The target is an MSMEG_0570 family protein from bacteria.

Target sequence: MPDVLFDVRWPDGSTQSFYSPSLIVKDYFEAGAQYSLDDFLARTRECMTIADERVRAKYGIGCSESAMTLAGVEYGVRRFTARADAGEPDPGAGKVTVERFRSWGAPPA

Starting nanobody, numbered sequentially along the chain: QLQLVESGGGLVQAGGSMRLSCAASRNTDGYIVGWHRQAPGKQRELVAKIVSFRTTYADSVKGRFTISRDNTKNTVYLQMNSLKVEDTAVYYCAARDILTGISYWGQGTQVTVSS

In silico complex, binder last:
């Protein structure tokens, strides 16, 4: 079953890559598009639920990787929510950019 | 953080076998772990990866190479059988933390397949 990384840019310009055990993530995000923190989290939760269901359907058992990806996204979203609450600047207007999808096979250039 | 040390490379005749080892400084549950290779003049390519119980192979090595993990030794193996001259490359172990997205790379080990 094909899998994919999705690279994101957080509101402060920092970058992070997340793992999806399914290509379903390409149906929920468009490369180059921006999303609010809440929308990014909601879409990630939906597609990671489907990704786990697909792994379970194909292999007979689920996987923890979808839950780990969701936890990583939740942590990132809460971090930027907490920074805004503490009065820190919000340079991206609270937006997350999904920059690209890529296969895991080489380090980022 | 996570340290990865490859071993087991060397010189082998075509048709032979070799096993590479990737010793991790801690348990690799929650990581994508894989072997990449870079032949002279070529781009680095993923050879095999393991995520939890799921394994994936490059088409060029399917049926000849097997990736496996021994969590009691924090070690990931690449068993290479029916080796060909075109398998000659530096082989790198790499891991990606699924939670954080941080990647870690070993130093590489040379595999040379002679005809």
């Amino acid at each position: 079953m094909p899998d994919v990384l999705f690279d994101v840019r957080w509101p402060d310009g920092s970058t992070q890559s997340f793992y999806s055990p399914s290509l379903i993530v390409k149906d929920y995000f468009e490369a180059g598009a921006q999303y609010s923190l809440d929308d990014f989290l909601a879409r990630t939760r939906e597609c990671m639920t489907i990704a786990d269901e697909r792994v379970r359907a194909k292999y007979g058992i689920g996987c923890s990787e979808s839950a780990m990806t969701l936890a990583g996204v939740e942590y990132g979203v809460r971090r930027f929510t907490a920074r805004a609450d503490a009065g820190e600047p919000d340079p991206g207007a609270g937006k997350v950019t999904v920059e690209r999808f890529r296969s895991w096979g080489a380090p980022p250039a | 953080q996570l340290q990865l040390v490859e071993s087991g490379g060397g010189l082998v005749q075509a048709g032979g076998s070799m096993r590479l080892s990737c010793a991790a400084s801690r348990n690799t549950d929650g990581y994508i772990v894989g072997w990449h290779r870079q032949a002279p003049g070529k781009q680095r390519e993923l050879v095999a990866k393991i995520v939890s119980f799921r394994t994936t192979y490059a088409d060029s090595v399917k049926g000849r190479f097997t990736i496996s993990r021994d969590n009691t030794k924090n070690t990931v193996y690449l068993q290479m059988n029916s080796l060909k001259v075109e398998d000659t490359a530096v082989y790198y172990c790499a891991a990606r933390d699924i939670l954080t997205g941080i990647s870690y790379w070993g130093q590489g080990t040379q595999v040379t397949v002679s005809s």

Every structure and every change in binding described here is a computed prediction, not a measurement.

## Step 1: Position 32

In simulations of the complex, the binder with aspartate in place of Ile32 binds far less favorably than the starting design, which remains the running best. Ile32, in CDR1, rests against the target's Tyr19 and Trp104, and the variant has no reliable pose. Burying a negative charge between those aromatic rings is probably costly.

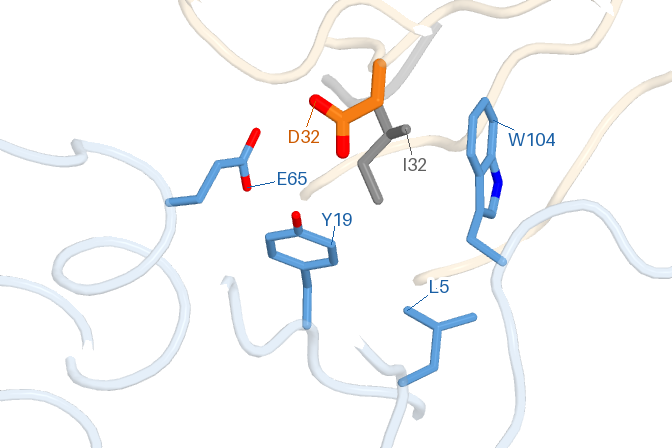
Aspartate (orange) in place of Ile32 (gray), with target Leu5, Tyr19, Glu65 and Trp104 in blue. Only one of the repeated predictions is pictured each time, with dashes for its possible hydrogen bonds; the description keeps to bonds found in a majority of the models.

## Step 2: Positions 30, 53 and 54

The binder with tryptophan in place of Gly30 and asparagine in place of both Phe53 and Arg54 is predicted to fall far short of the running best. In CDR2, Phe53 and Arg54 lean on target Tyr59, and Arg54 forms a salt bridge with target Glu65. Gly30 only grazes target Met68. No convincing complex emerges, perhaps because of the lost charge pair or the added bulk.

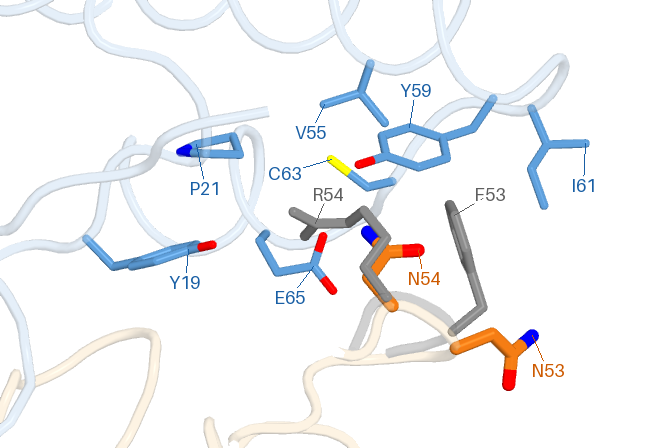
Asparagines in place of Phe53 and Arg54, overlaid on the earlier pose near target Tyr59, Ile61 and Glu65.

## Step 3: Position 97

Glutamate in place of Asp97 has a favorable effect on predicted binding and joins the running best. Neither version of this CDR3 residue touches the target consistently, so the contacts do not explain the gain.

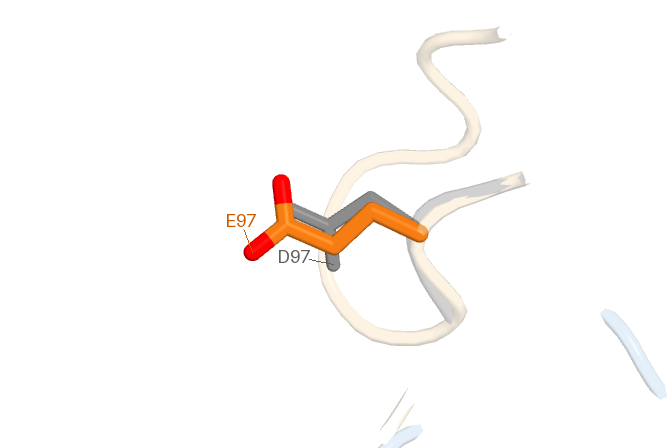
Glutamate in place of Asp97, with no target residue near enough to draw.

## Step 4: Positions 30, 53 and 99

Taken together, tyrosine in place of Gly30, leucine in place of Phe53 and isoleucine in place of Leu99 are predicted to underperform the running best. Tyr30 settles against target Met68, and binder Arg96 gains a hydrogen bond to target Ser17. However, position 53 loses target Tyr59 and position 99 loses target Ala71. No single substitution can be assigned the blame.

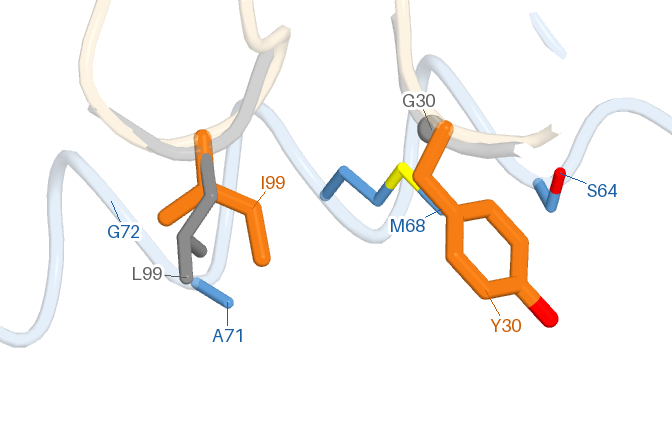
Isoleucine in place of Leu99 and tyrosine in place of Gly30, near target Met68 and Ala71.

## Step 5: Position 98

Engineered into the running best, valine in place of Ile98 loosens modelled binding. Valine still meets the target's Tyr19, Glu65 and Met68 but, being a carbon smaller, may fill the space less well. Elsewhere in CDR3, Thr100 loses its backbone hydrogen bond to target Gln16, while Arg96 gains a hydrogen bond to target Ser17.

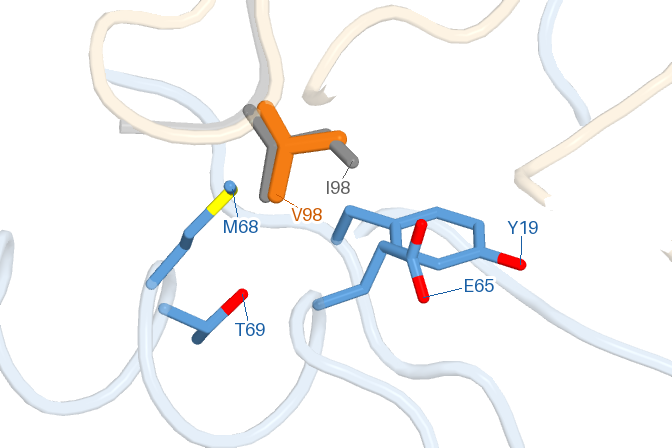
Valine in place of Ile98, among target Tyr19, Glu65, Met68 and Thr69.

## Step 6: Position 52

When lysine is introduced in place of Ser52, predicted binding declines sharply. This CDR2 serine only brushes target Glu65. A lysine might seem a natural partner for that acid, yet the variant finds no dependable pose, which suggests too little room for a long side chain.

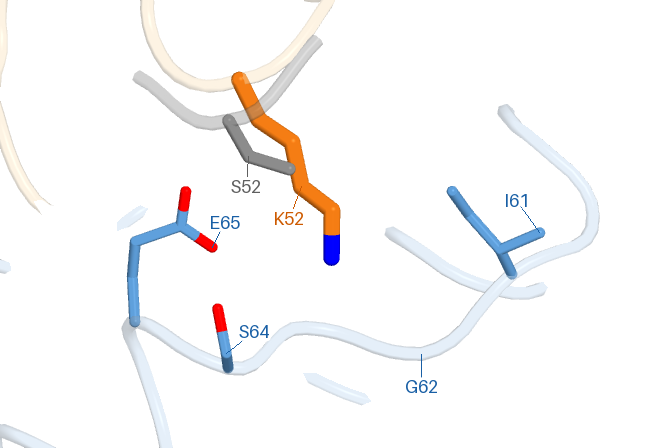
Lysine in place of Ser52, near target Ile61, Ser64 and Glu65.

## Step 7: Positions 32, 52 and 98

In simulations, the variant with tyrosine in place of Ile32, lysine in place of Ser52 and tryptophan in place of Ile98 binds far less favorably than the running best. Both isoleucines sit against target Tyr19, where larger rings could cause crowding. The pose becomes uncertain, though Lys52 alone is enough to do that.

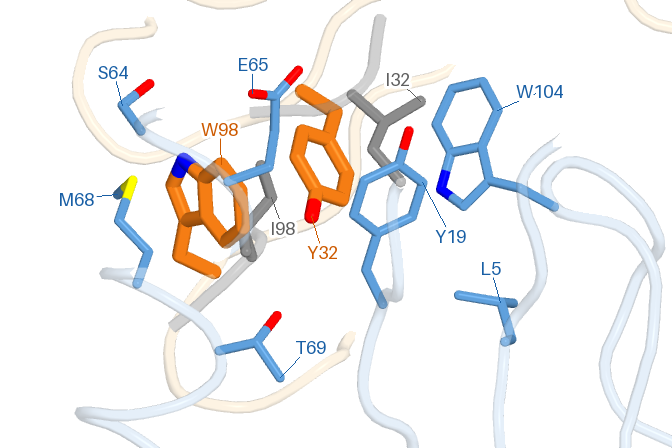
Tryptophan in place of Ile98 and tyrosine in place of Ile32, near target Tyr19, Met68 and Trp104.

## Step 8: Positions 98, 101 and 103

The binder with proline in place of Ile98 and isoleucine in place of both Gly101 and Ser103 trails the running best by a wide predicted margin. Gly101 and Ser103 merely skim target Ser17 and Trp104, respectively, whereas Ile98 is well packed. Proline may cost that packing and distort CDR3, but there is no trustworthy pose to check.

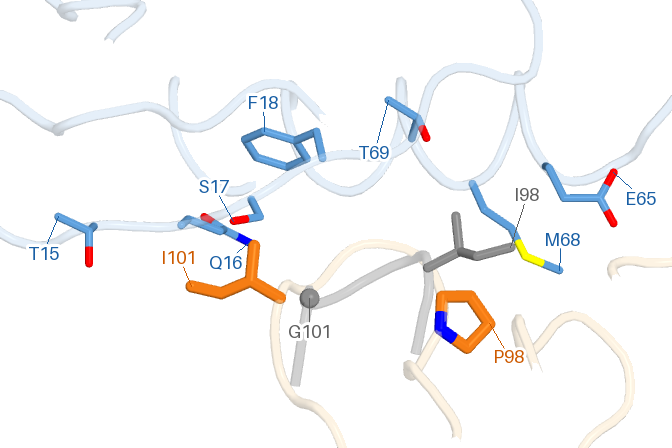
Proline in place of Ile98 and isoleucine in place of Gly101, overlaid on the earlier pose near target Ser17, Glu65 and Met68.

## Step 9: Position 103

The computed effect of glutamate in place of Ser103 is favorable, and the substitution is carried forward. Where serine hardly reaches target Trp104, glutamate lies against it and makes a hydrogen bond. Its extra length probably allows both. The binder's framework residue His36 also picks up contact with that tryptophan.

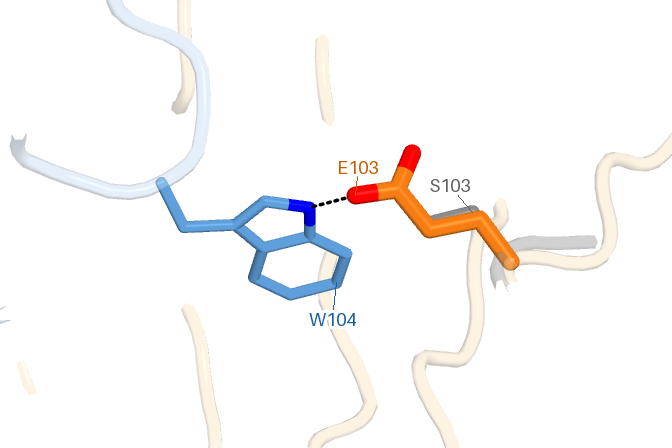
Glutamate in place of Ser103, beside target Trp104.

## Step 10: Positions 32, 98 and 101

As a set, proline in place of Ile32, valine in place of Ile98 and leucine in place of Gly101 rank far below the running best in predicted binding. The variant cannot be placed with confidence. Both isoleucines that meet target Tyr19 are gone, and leucine adds bulk near target Ser17. Val98 is unfavorable alone, but the share of the other two is unknown.

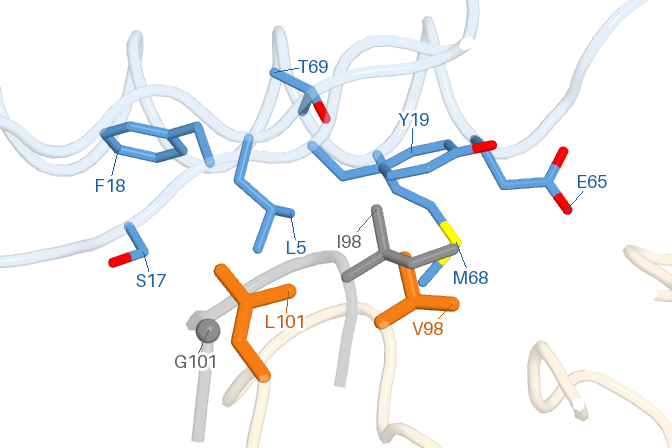
Valine in place of Ile98 and leucine in place of Gly101, near target Ser17, Tyr19 and Met68.

## Step 11: Positions 34, 49 and 100

Built into the running best, phenylalanine in place of Gly34 and asparagine in place of both Lys49 and Thr100 greatly weaken predicted binding, leaving no clear pose. Lys49 pairs with target Asp3 and lies along target Trp104, and neutral asparagine cannot keep that salt bridge. A ring at position 34 may also crowd the tryptophan. Thr100 bonds to target Gln16 through its backbone, so its side chain may matter less.

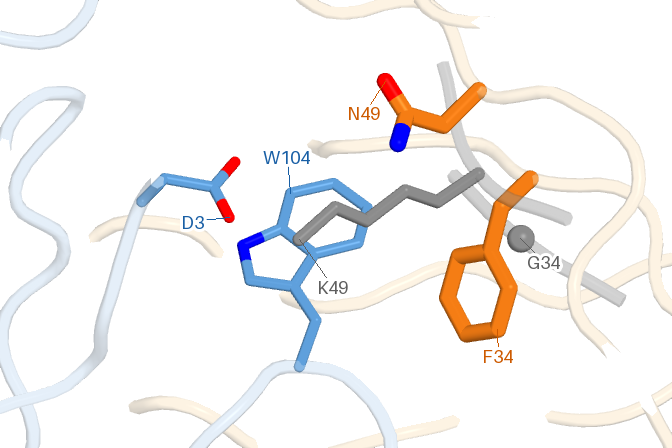
Asparagine in place of Lys49 and phenylalanine in place of Gly34, near target Asp3 and Trp104.

## Step 12: Position 54

With tryptophan in place of Arg54, modelled binding drops steeply, and no credible pose remains. Arginine offers both a surface for target Tyr59 and a positive charge for target Glu65. Tryptophan could supply only the first, so the charge, the slimmer shape or both seem to matter.

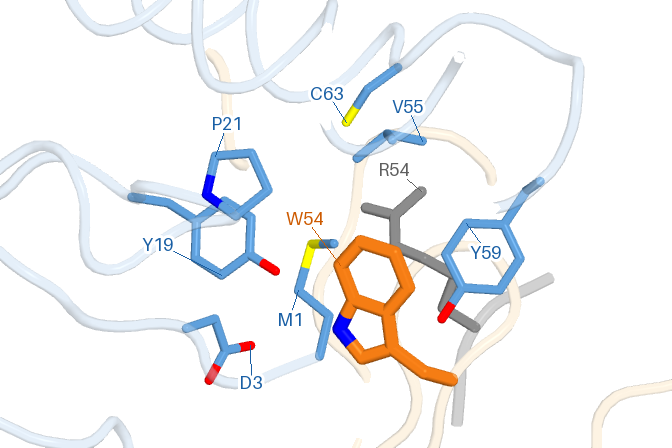
Tryptophan in place of Arg54, near target Tyr19, Pro21, Val55 and Tyr59.

## Step 13: Positions 33, 34 and 100

In the simulated complex, a variant with leucine in place of Val33, phenylalanine in place of Gly34 and alanine in place of Thr100 binds far less favorably than the running best. Val33 and Gly34 lie at the edge of target Trp104, and the variant has no settled pose. Phe34 also appears in step 11, which hints at crowding without isolating the cause.

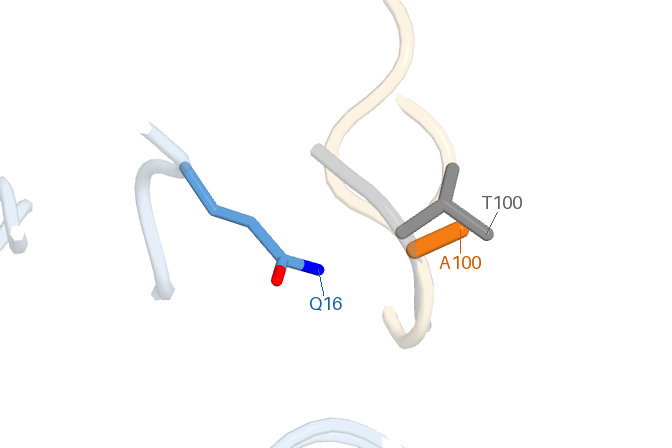
Alanine in place of Thr100, overlaid on the earlier pose beside target Gln16.

## Step 14: Positions 28, 96 and 101

The binder with isoleucine in place of Thr28, phenylalanine in place of Arg96 and threonine in place of Gly101 is predicted to outbind the running best, and all three are kept.

Phe96 retains arginine's packing against target Leu5 and Trp104. It gives up a hydrogen bond to the backbone of target Ser17 but removes a likely repulsion with target Arg102. Thr101, where glycine made little contact, hydrogen-bonds to target Gln16 and nestles against Gln16, Ser17 and Phe18. Position 28 makes no steady contact either way.

Meanwhile, binder Leu99 shifts from target Ala71 to Met68, and binder Thr100 loses its bond to target Gln16. The credit belongs to the set as a whole.

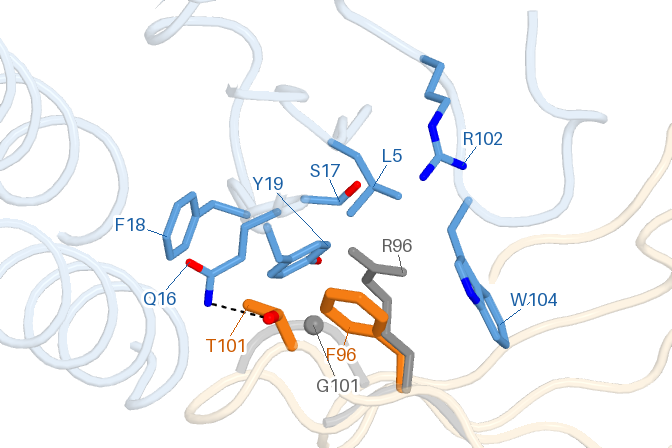
Phenylalanine in place of Arg96 and threonine in place of Gly101, near target Leu5, Gln16, Phe18, Arg102 and Trp104.

## Step 15: Position 101

Serine in place of Thr101 has essentially no effect on predicted binding, so threonine stays. Serine keeps the hydrogen bond to target Gln16 and trades packing on target Ser17 and Phe18 for a bond to the Ser17 backbone. Binder Phe96 gains contact with that serine, and binder Leu99 returns from target Met68 to Ala71. The exchanges appear to balance.

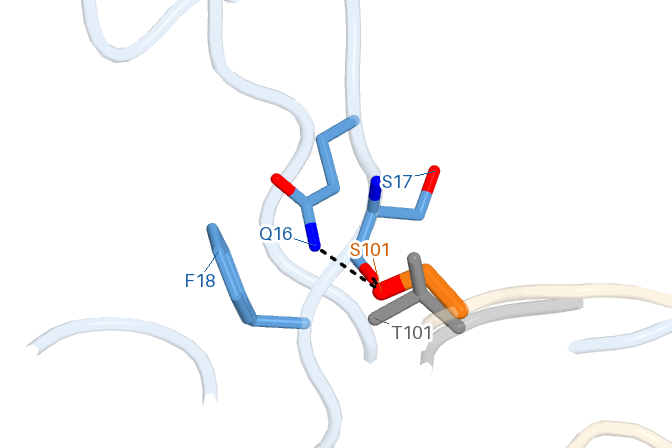
Serine in place of Thr101, beside target Gln16, Ser17 and Phe18.

## Step 16: Position 101

Set against the running best, glutamate in place of Thr101 is predicted to underperform. Like serine, it bonds to the backbone of target Ser17, but it loses the hydrogen bond to target Gln16, which may be the important difference. Binder Ile98 also loses touch with target Glu65, although binder Phe53 and Arg54 now reach target Val55.

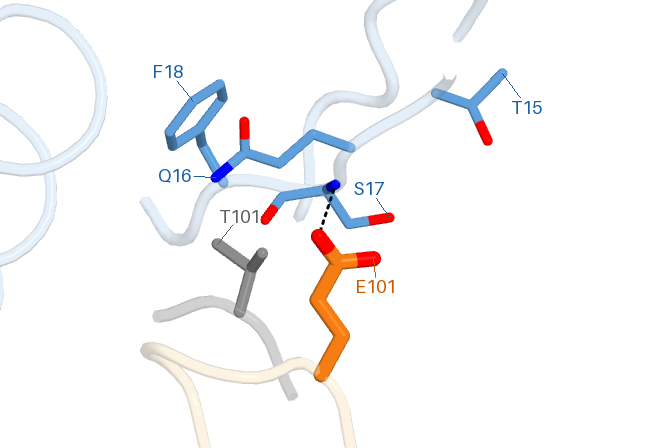
Glutamate in place of Thr101, beside target Thr15, Gln16, Ser17 and Phe18.

## Step 17: Position 53

Engineered into the running best, aspartate in place of Phe53 roughly preserves predicted binding and is not adopted. The ring's contacts with target Tyr59 and Ile61 vanish, as does binder Val51's contact with target Tyr19. That packing apparently contributes less than the structure suggests.

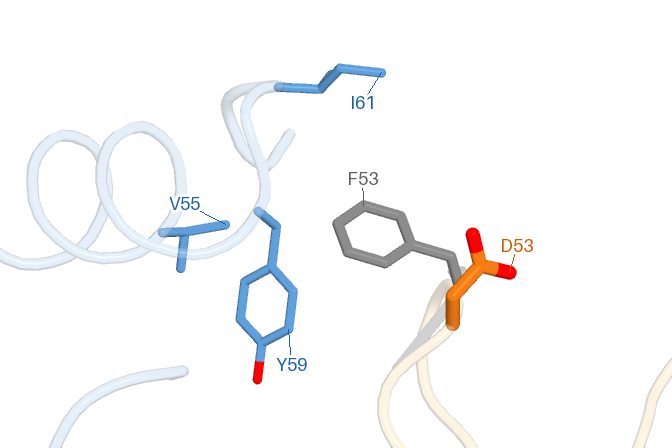
Aspartate in place of Phe53, near target Val55, Tyr59 and Ile61.

## What this target wants

The overall best is the design from step 14, carrying Ile28, Phe96, Glu97, Thr101 and Glu103. Its interface is modelled with confidence, and it is predicted to bind far better than the start.

Final sequence: QLQLVESGGGLVQAGGSMRLSCAASRNIDGYIVGWHRQAPGKQRELVAKIVSFRTTYADSVKGRFTISRDNTKNTVYLQMNSLKVEDTAVYYCAAFEILTTIEYWGQGTQVTVSS

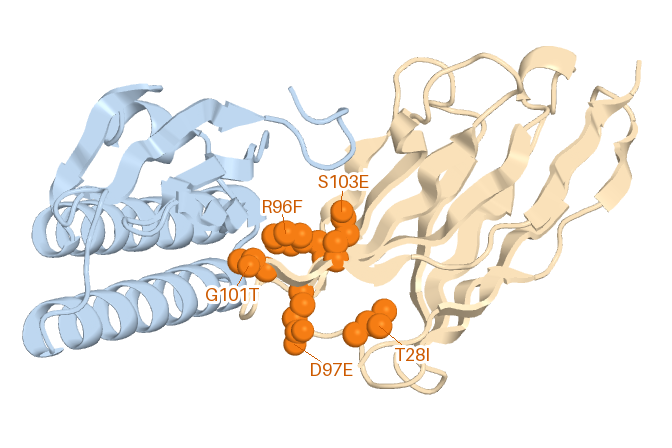
The final complex, with the target pale blue, the binder pale orange and the side chains that differ from the start as orange spheres.

The predictions favor a binder that surrounds target Trp104, here with Ile32, His36, Leu46, Lys49, Ala94 and Phe96, plus a hydrogen bond from Glu103. They favor isoleucines at binder positions 32 and 98 against target Tyr19, and positive side chains at 49 and 54 opposite target Asp3 and Glu65.

In CDR3, position 101 does best with a small hydroxyl side chain that bonds to target Gln16. An uncharged ring suits position 96, though it is tested only in combination, and glutamate is preferred at 97 for no visible reason. In CDR2, Phe53 appears replaceable despite its contacts.

The binder substitutions that the predictions disfavor are aspartate at 32, lysine at 52, tryptophan at 54, valine at 98 and glutamate at 101. Bulk at 34 and the loss of Lys49 also look risky, although neither is tested alone.